Q: A phenylalanine sits on a strand in this site, with a tyrosine and an aspartate in the loop beside it. The target is an IrrE N-terminal-like domain-containing protein, or possibly one domain of it: MDIISSEVLTKLSIIATENNIIIRDNLNLMTNTPDVCFTYDKGIVMNPNFETRVAYNYRFAHEISHILYGDHDAQAVYQFSEYGKRGEELLAHKNAIRMLMSIEMPTNVNGFMEYYHVPSWLEHYADESFKSLIVTE

The starting minibinder is: PSPAQNALAQLWLDAVPRVGPLAQRRMGFIVENVAGLSLDELARALDELEGVAPEADKPVVDAVKRRFRRAKAVEES

Structure prediction before any mutation:
Amino acid sequence: MDIISSEVLTKLSIIATENNIIIRDNLNLMTNTPDVCFTYDKGIVMNPNFETRVAYNYRFAHEISHILYGDHDAQAVYQFSEYGKRGEELLAHKNAIRMLMSIEMPTNVNGFMEYYHVPSWLEHYADESFKSLIVTE
Amino acid sequence: PSPAQNALAQLWLDAVPRVGPLAQRRMGFIVENVAGLSLDELARALDELEGVAPEADKPVVDAVKRRFRRAKAVEES
């Protein structure tokens, strides 16, 4: 069972509240229903029952990132091209990683990846985010 | 949320990948507020959506509406 850091969750929730993002997390959804955001309405539906290895707080940061940092025009055209959809997912992953590291700076990238169960193909982007954050004065 | 309210939310979330932006925006509102709306209000919201939805989306909206009406009837029986 994944342990959800209440401190990280609280800070993510504050980010959402400060940006007028509506969160619905009390539905009894099926285990194969992924979390979803409705970027036009600034709404997020989190599914606590979703069967995934990826940590809840990572998934939450990912959905917040779609709303805050996504190109909403590009999101509107995903029905025409999987390329557009994949670009927006990558952008959301990159921003979710940066957001989580900014909330709680990890000791190292491997630890961050293991803690959140971040998909391994994102390791390069996690390394870039980590390096960019330790350069700050 | 009640069993029928929860069933509607599940039905909508399953339908999201199969509809266009207008229907997705209306689904977001309905799902986000599903626990705060009565079953009659939800039924009316679905009827309104079907009326304004693009033709390509109407069959999906109708299928959700019909399945919700069955869940509503069971809950009210």

How do they meet?

A: Every structure and outcome here is inferred by computation, not measured. On the binder's first helix, N6, A9 and Q10 meet the target loop from L27 to T33, while L13 and V16 rest on that phenylalanine, F38. On its second helix, R25 lies against target Y40, and E32 sits near the like charge of target D41.

Q: Would ordering F29R give me a better binder than I have now?

A: No, it is predicted to be worse. Binder F29 only grazes target D41. Arginine could in principle pair with that acid, but the mutant cannot be placed reliably on the target, so its contacts offer no explanation. The starting design remains the parent, meaning the best so far.

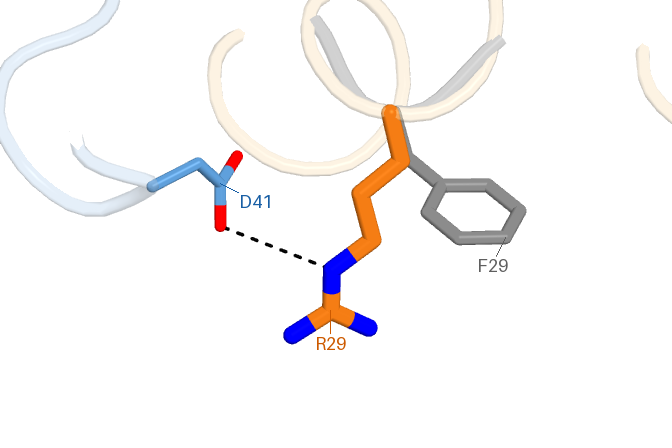
F29R beside target D41, with the old side chain gray, the new one orange and target residues blue. These views use one predicted model apiece and draw its polar contacts as dashes; a bond that most other predictions lack is treated as absent in the text.

Q: What's the binding outcome of P1I+G28D?

A: A predicted reduction, so the parent stays. Binder P1 rests on target L27, and binder G28 skims target F38 and D41. The mutant's placement is uncertain. An aspartate might repel D41, but the two mutations cannot be separated.

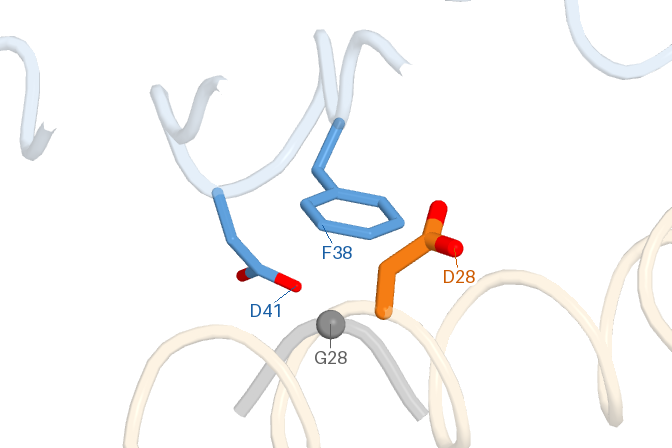
G28D with target F38 and D41.

Q: Does V16L+E32R weaken the interaction?

A: No, the modelled interaction tightens, and this becomes the parent. Binder L16 keeps valine's contact with target F38, though binder L13 loses its own. Binder R32 retains a backbone hydrogen bond to target R24, trades packing on G43 for I22, and hydrogen-bonds to the backbone of D41. Removing an acid beside D41 plausibly helps, though either mutation could contribute.

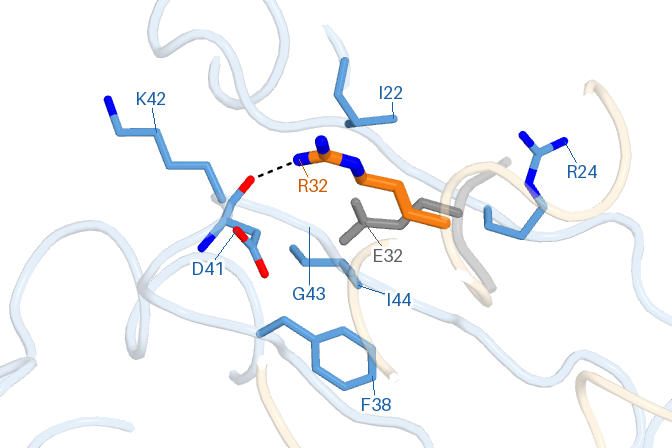
E32R among target I22, R24, D41 and G43.

Q: Would L16A+F29A give me a better binder?

A: No, a worse one is expected. Binder A16 no longer reaches target F38, while binder A29 brushes target D41 much as phenylalanine does. The lost nonpolar contact is the likelier cause.

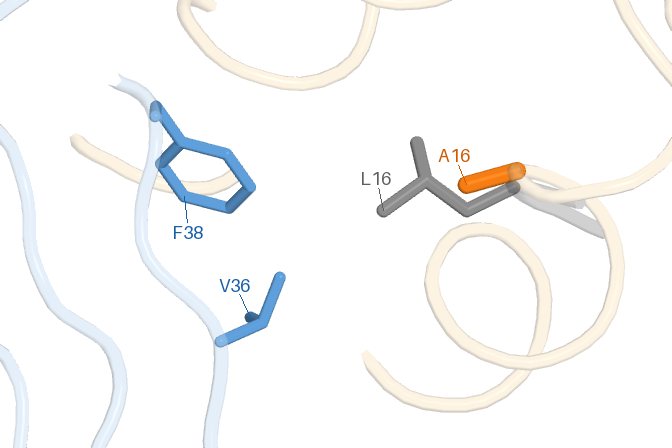
L16A with target V36 and F38.

Q: What does R25K do to binding?

A: No meaningful shift is predicted, so the parent keeps R25. Both side chains lie against target Y40, and both have a long carbon stem suited to an aromatic ring.

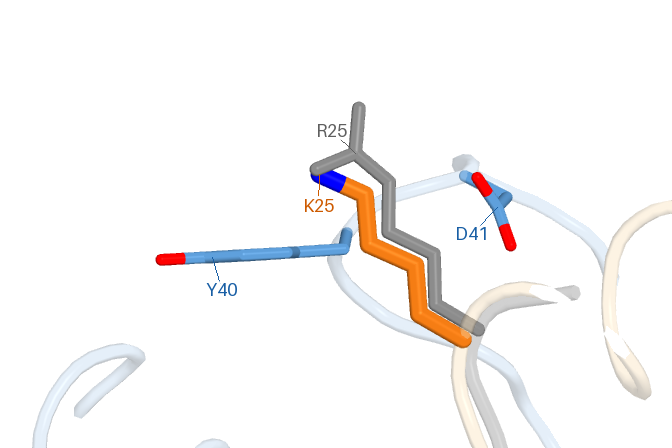
R25K with target Y40 and D41.

Q: Does L16R+V31I weaken the interaction?

A: No, the computed interaction is essentially unaffected, and neither mutation is kept. Binder R16 holds on to target F38 and adds V36, perhaps because its stem substitutes for leucine. Binder position 31 goes from skimming target R24, L27 and V45 to resting on F38, and binder F29 gains a backbone hydrogen bond to target D41. The added contacts bring no net gain.

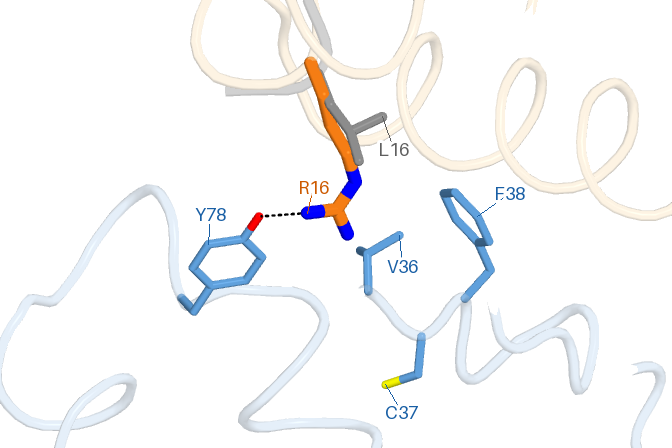
L16R with target V36, F38 and Y78.

Q: Would ordering F29R+R32M get me a better binder?

A: Yes, a far better one by prediction, and it is the new parent. Binder R29 turns a glancing contact with target D41 into a salt bridge. Binder M32 gives up arginine's bond to the D41 backbone, keeps the backbone bond to target R24, and nestles among I22, R24, F38, G43 and I44. Binder L13 also gains target V36, and binder Q24 gains target V77.

Flexible, nonpolar methionine seems to suit that largely hydrophobic patch, leaving R29 to meet the charge. Since F29R alone sets the starting design back, its value apparently depends on the surrounding residues.

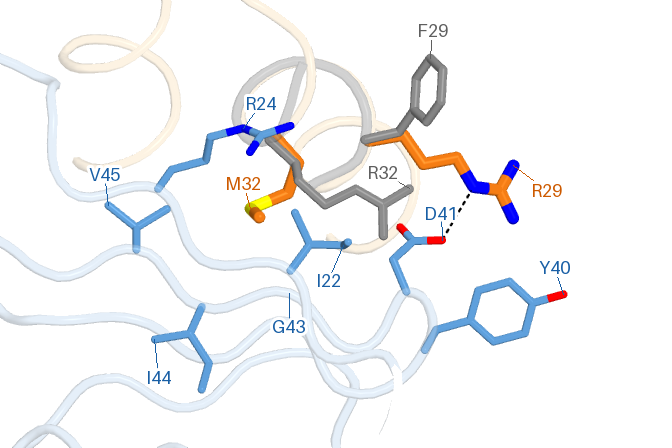
F29R+R32M with target I22, R24, D41, G43 and I44.

Q: What's the binding outcome of L13M+L16Q?

A: A large predicted reduction. Binder M13 keeps leucine's contacts with target L29, T33 and V36. Binder L16 covers target V36 and F38 in the parent, whereas Q16 only grazes V36, and binder Q24 loses target V77. A polar amide probably suits this nonpolar surface poorly, though L13M may share the blame.

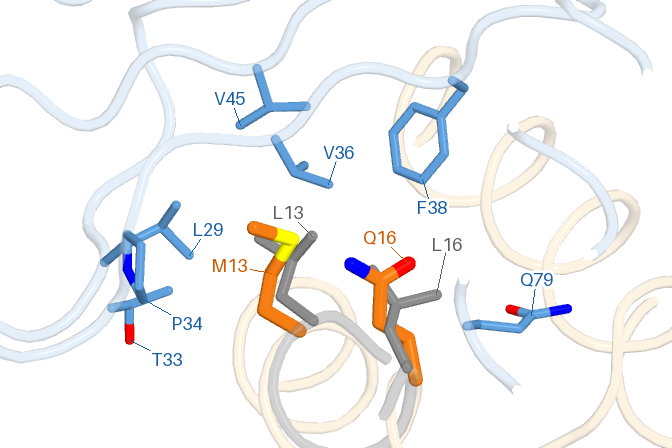
L13M+L16Q with target L29, T33, V36 and F38.

Q: Does W12L weaken the interaction?

A: No, it is predicted to tighten, and L12 joins the parent. Neither tryptophan nor leucine touches the target consistently, so the contacts don't explain the gain.

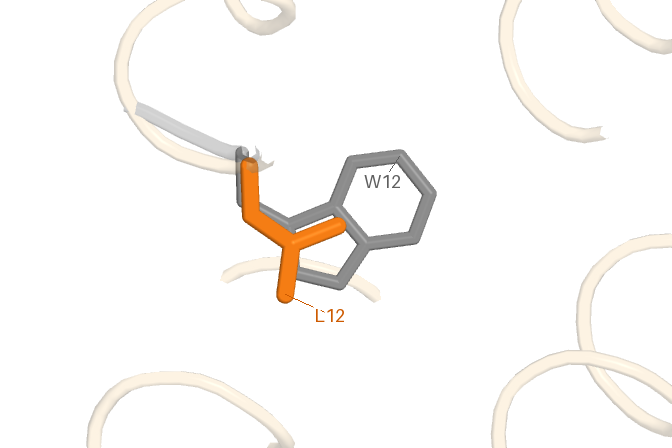
W12L, with no target residue near enough to draw.

Q: Would Q24G give me a better binder?

A: No, an equivalent one is expected, so binder Q24 stays. Glutamine leans on target V77, while glycine only skims V77 and F38, which suggests that this packing contributes little.

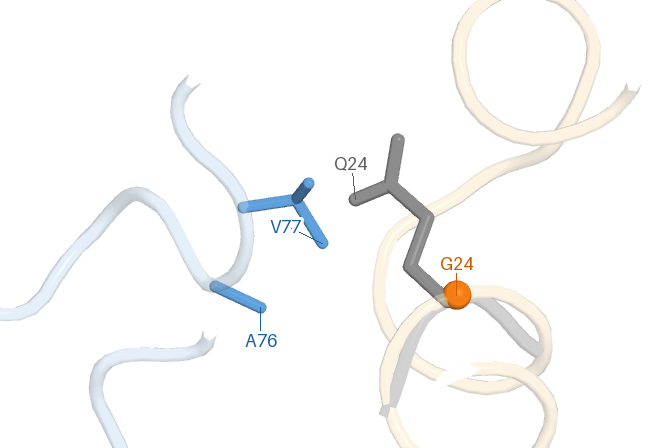
Q24G with target A76 and V77.

Q: How does binding fare with Q10M+L13G?

A: It drops sharply in the prediction, with no dependable placement on the target. In the parent, binder Q10 lies against target L29 and M30 and hydrogen-bonds to T33 and the M30 backbone. Binder L13 covers target L29, T33 and V36. Methionine lacks glutamine's amide, and glycine removes a side chain and tends to loosen helices, so either could be responsible.

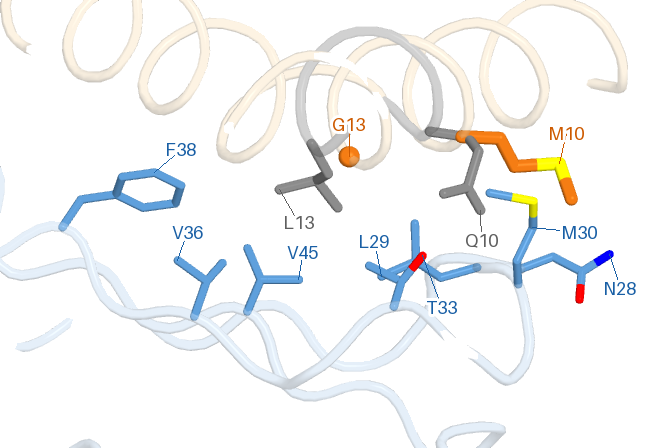
Q10M+L13G with target L29, M30, T33 and V36.

Q: Does P17Q+M32Y weaken the interaction?

A: Yes, the modelled interaction weakens greatly. Binder position 17 loses a faint touch on target Q79, and binder Q24 loses target V77. Binder Y32 keeps target R24, F38 and G43, adding V45 and a hydrogen bond to the G43 backbone, but loses I22 and I44. A rigid ring may fit this patch less well than methionine, though that mutation isn't isolated.

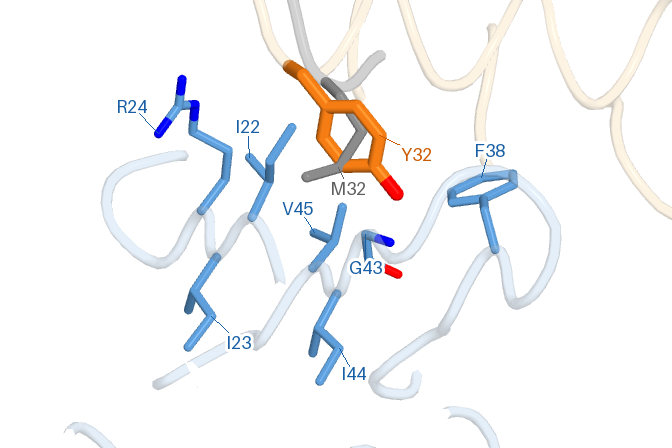
M32Y among target I22, R24, F38, G43, I44 and V45.

Q: Would ordering D14L+M32L improve on what I have?

A: No, the two are predicted to be equivalent, and the parent stays. Binder position 14 still just brushes target T33, and now M30. Binder L32 keeps the backbone bond to target R24 and the packing on F38 and G43, but not on I22, R24 or I44. Losing the isoleucines therefore seems tolerable, and is unlikely to explain the tyrosine mutant by itself.

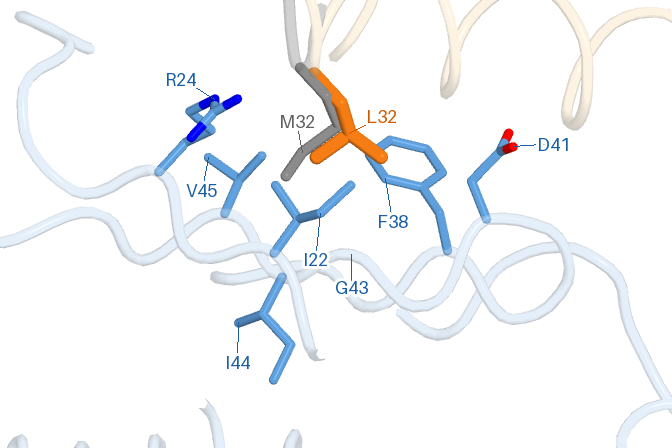
M32L among target I22, R24, F38, G43 and I44.

Q: What's the binding outcome of P17I?

A: No meaningful computed shift, so binder P17 remains. Proline and isoleucine both sit at the fringe of the interface, scarcely reaching target Q79.

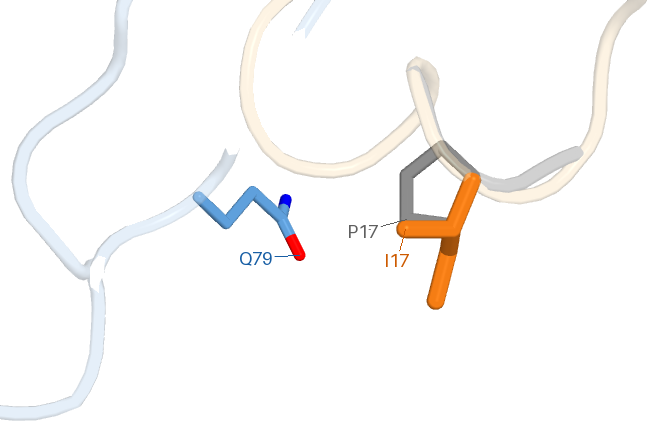
P17I beside target Q79.

Q: Does D14S weaken the interaction?

A: No, it is predicted to be essentially unaffected, and the parent is unchanged. Binder D14 only grazes target T33, so serine has little contact to lose.

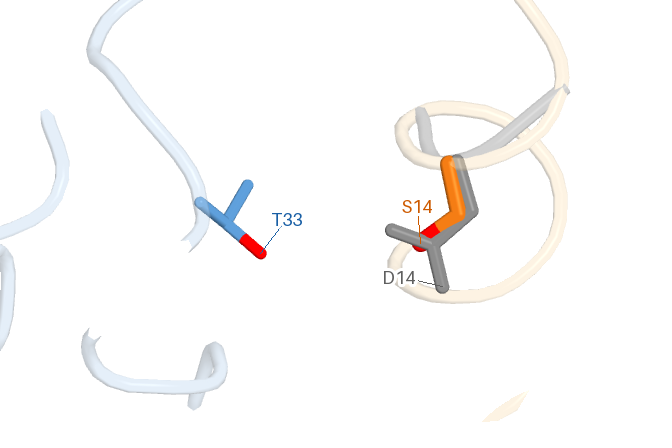
D14S beside target T33.

Q: Would R25K+M32R give me a better binder?

A: No, a far worse one is predicted. Binder K25 still rests on target Y40. Binder R32 keeps target I22 and the backbone bond to R24, and bonds to the D41 backbone, but loses methionine's packing on R24, F38, G43 and I44. Because R25K alone is neutral in an earlier parent, M32R is the likely cause, through lost packing or perhaps repulsion from binder R29.

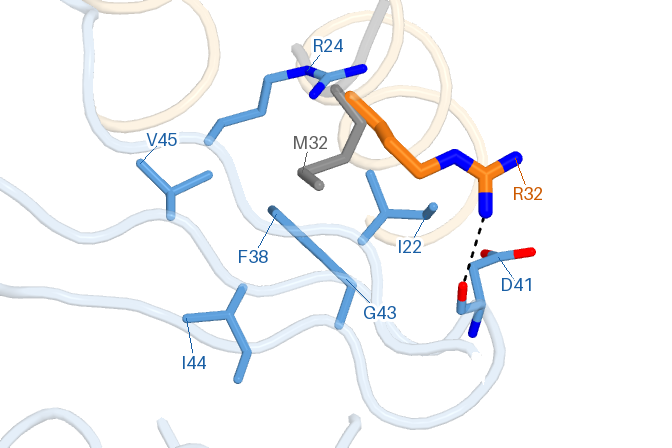
M32R among target I22, R24, F38, D41, G43 and I44.

Q: What does P21V+R25M do to binding?

A: No meaningful shift is expected, and neither mutation is kept. Binder position 21 goes from skimming target A76 to resting on Y40, binder M25 retains Y40, and binder L16 gains target V77. That tyrosine seems to need a long side chain more than a charge, though the new valine could be compensating.

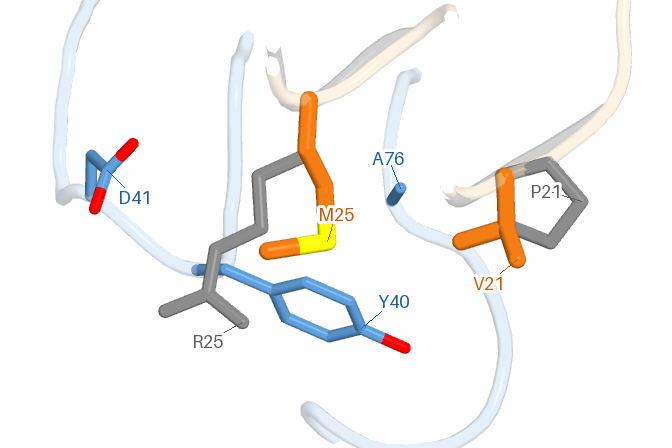
P21V+R25M with target Y40, D41 and A76.

Q: Which design comes out best overall?

A: The one carrying W12L+V16L+F29R+E32M relative to the start. It has a confidently modelled interface and is predicted to bind far better than the starting design: PSPAQNALAQLLLDALPRVGPLAQRRMGRIVMNVAGLSLDELARALDELEGVAPEADKPVVDAVKRRFRRAKAVEES

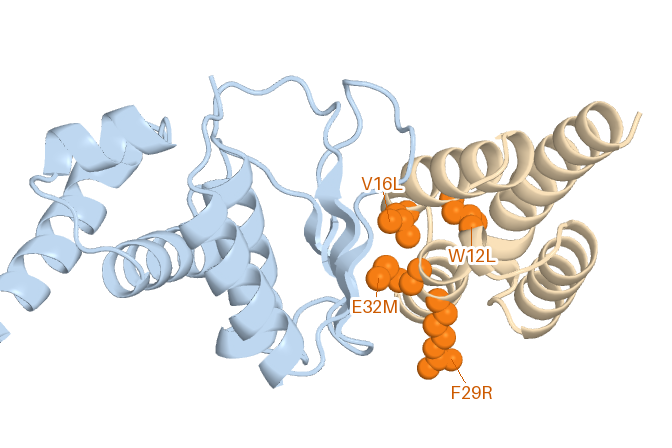
The whole final complex, with the target pale blue, the binder pale orange and the side chains that differ from the start as orange spheres.

Q: So what does this target want from a binder?

A: The predictions favor nonpolar packing around target F38, with polar partners at the edges. Binder position 32 does best with methionine or leucine, alongside an R29 that pairs with target D41. Binder position 16 favors enough carbon chain to reach F38, as leucine has. Binder Q10 and L13 are worth keeping together for hydrogen bonds and packing along the target's L29 to T33 loop. Against target Y40, binder position 25 accepts several long side chains, and leucine is favored over tryptophan at binder position 12 for no visible reason. Binder positions 14, 21 and 24 look tolerant, and 17 accepts isoleucine.

The predictions argue against arginine or tyrosine at binder position 32, alanine or glutamine at 16, and acids facing target D41. Those warnings come from paired mutations, and the one against R32 has the firmest support.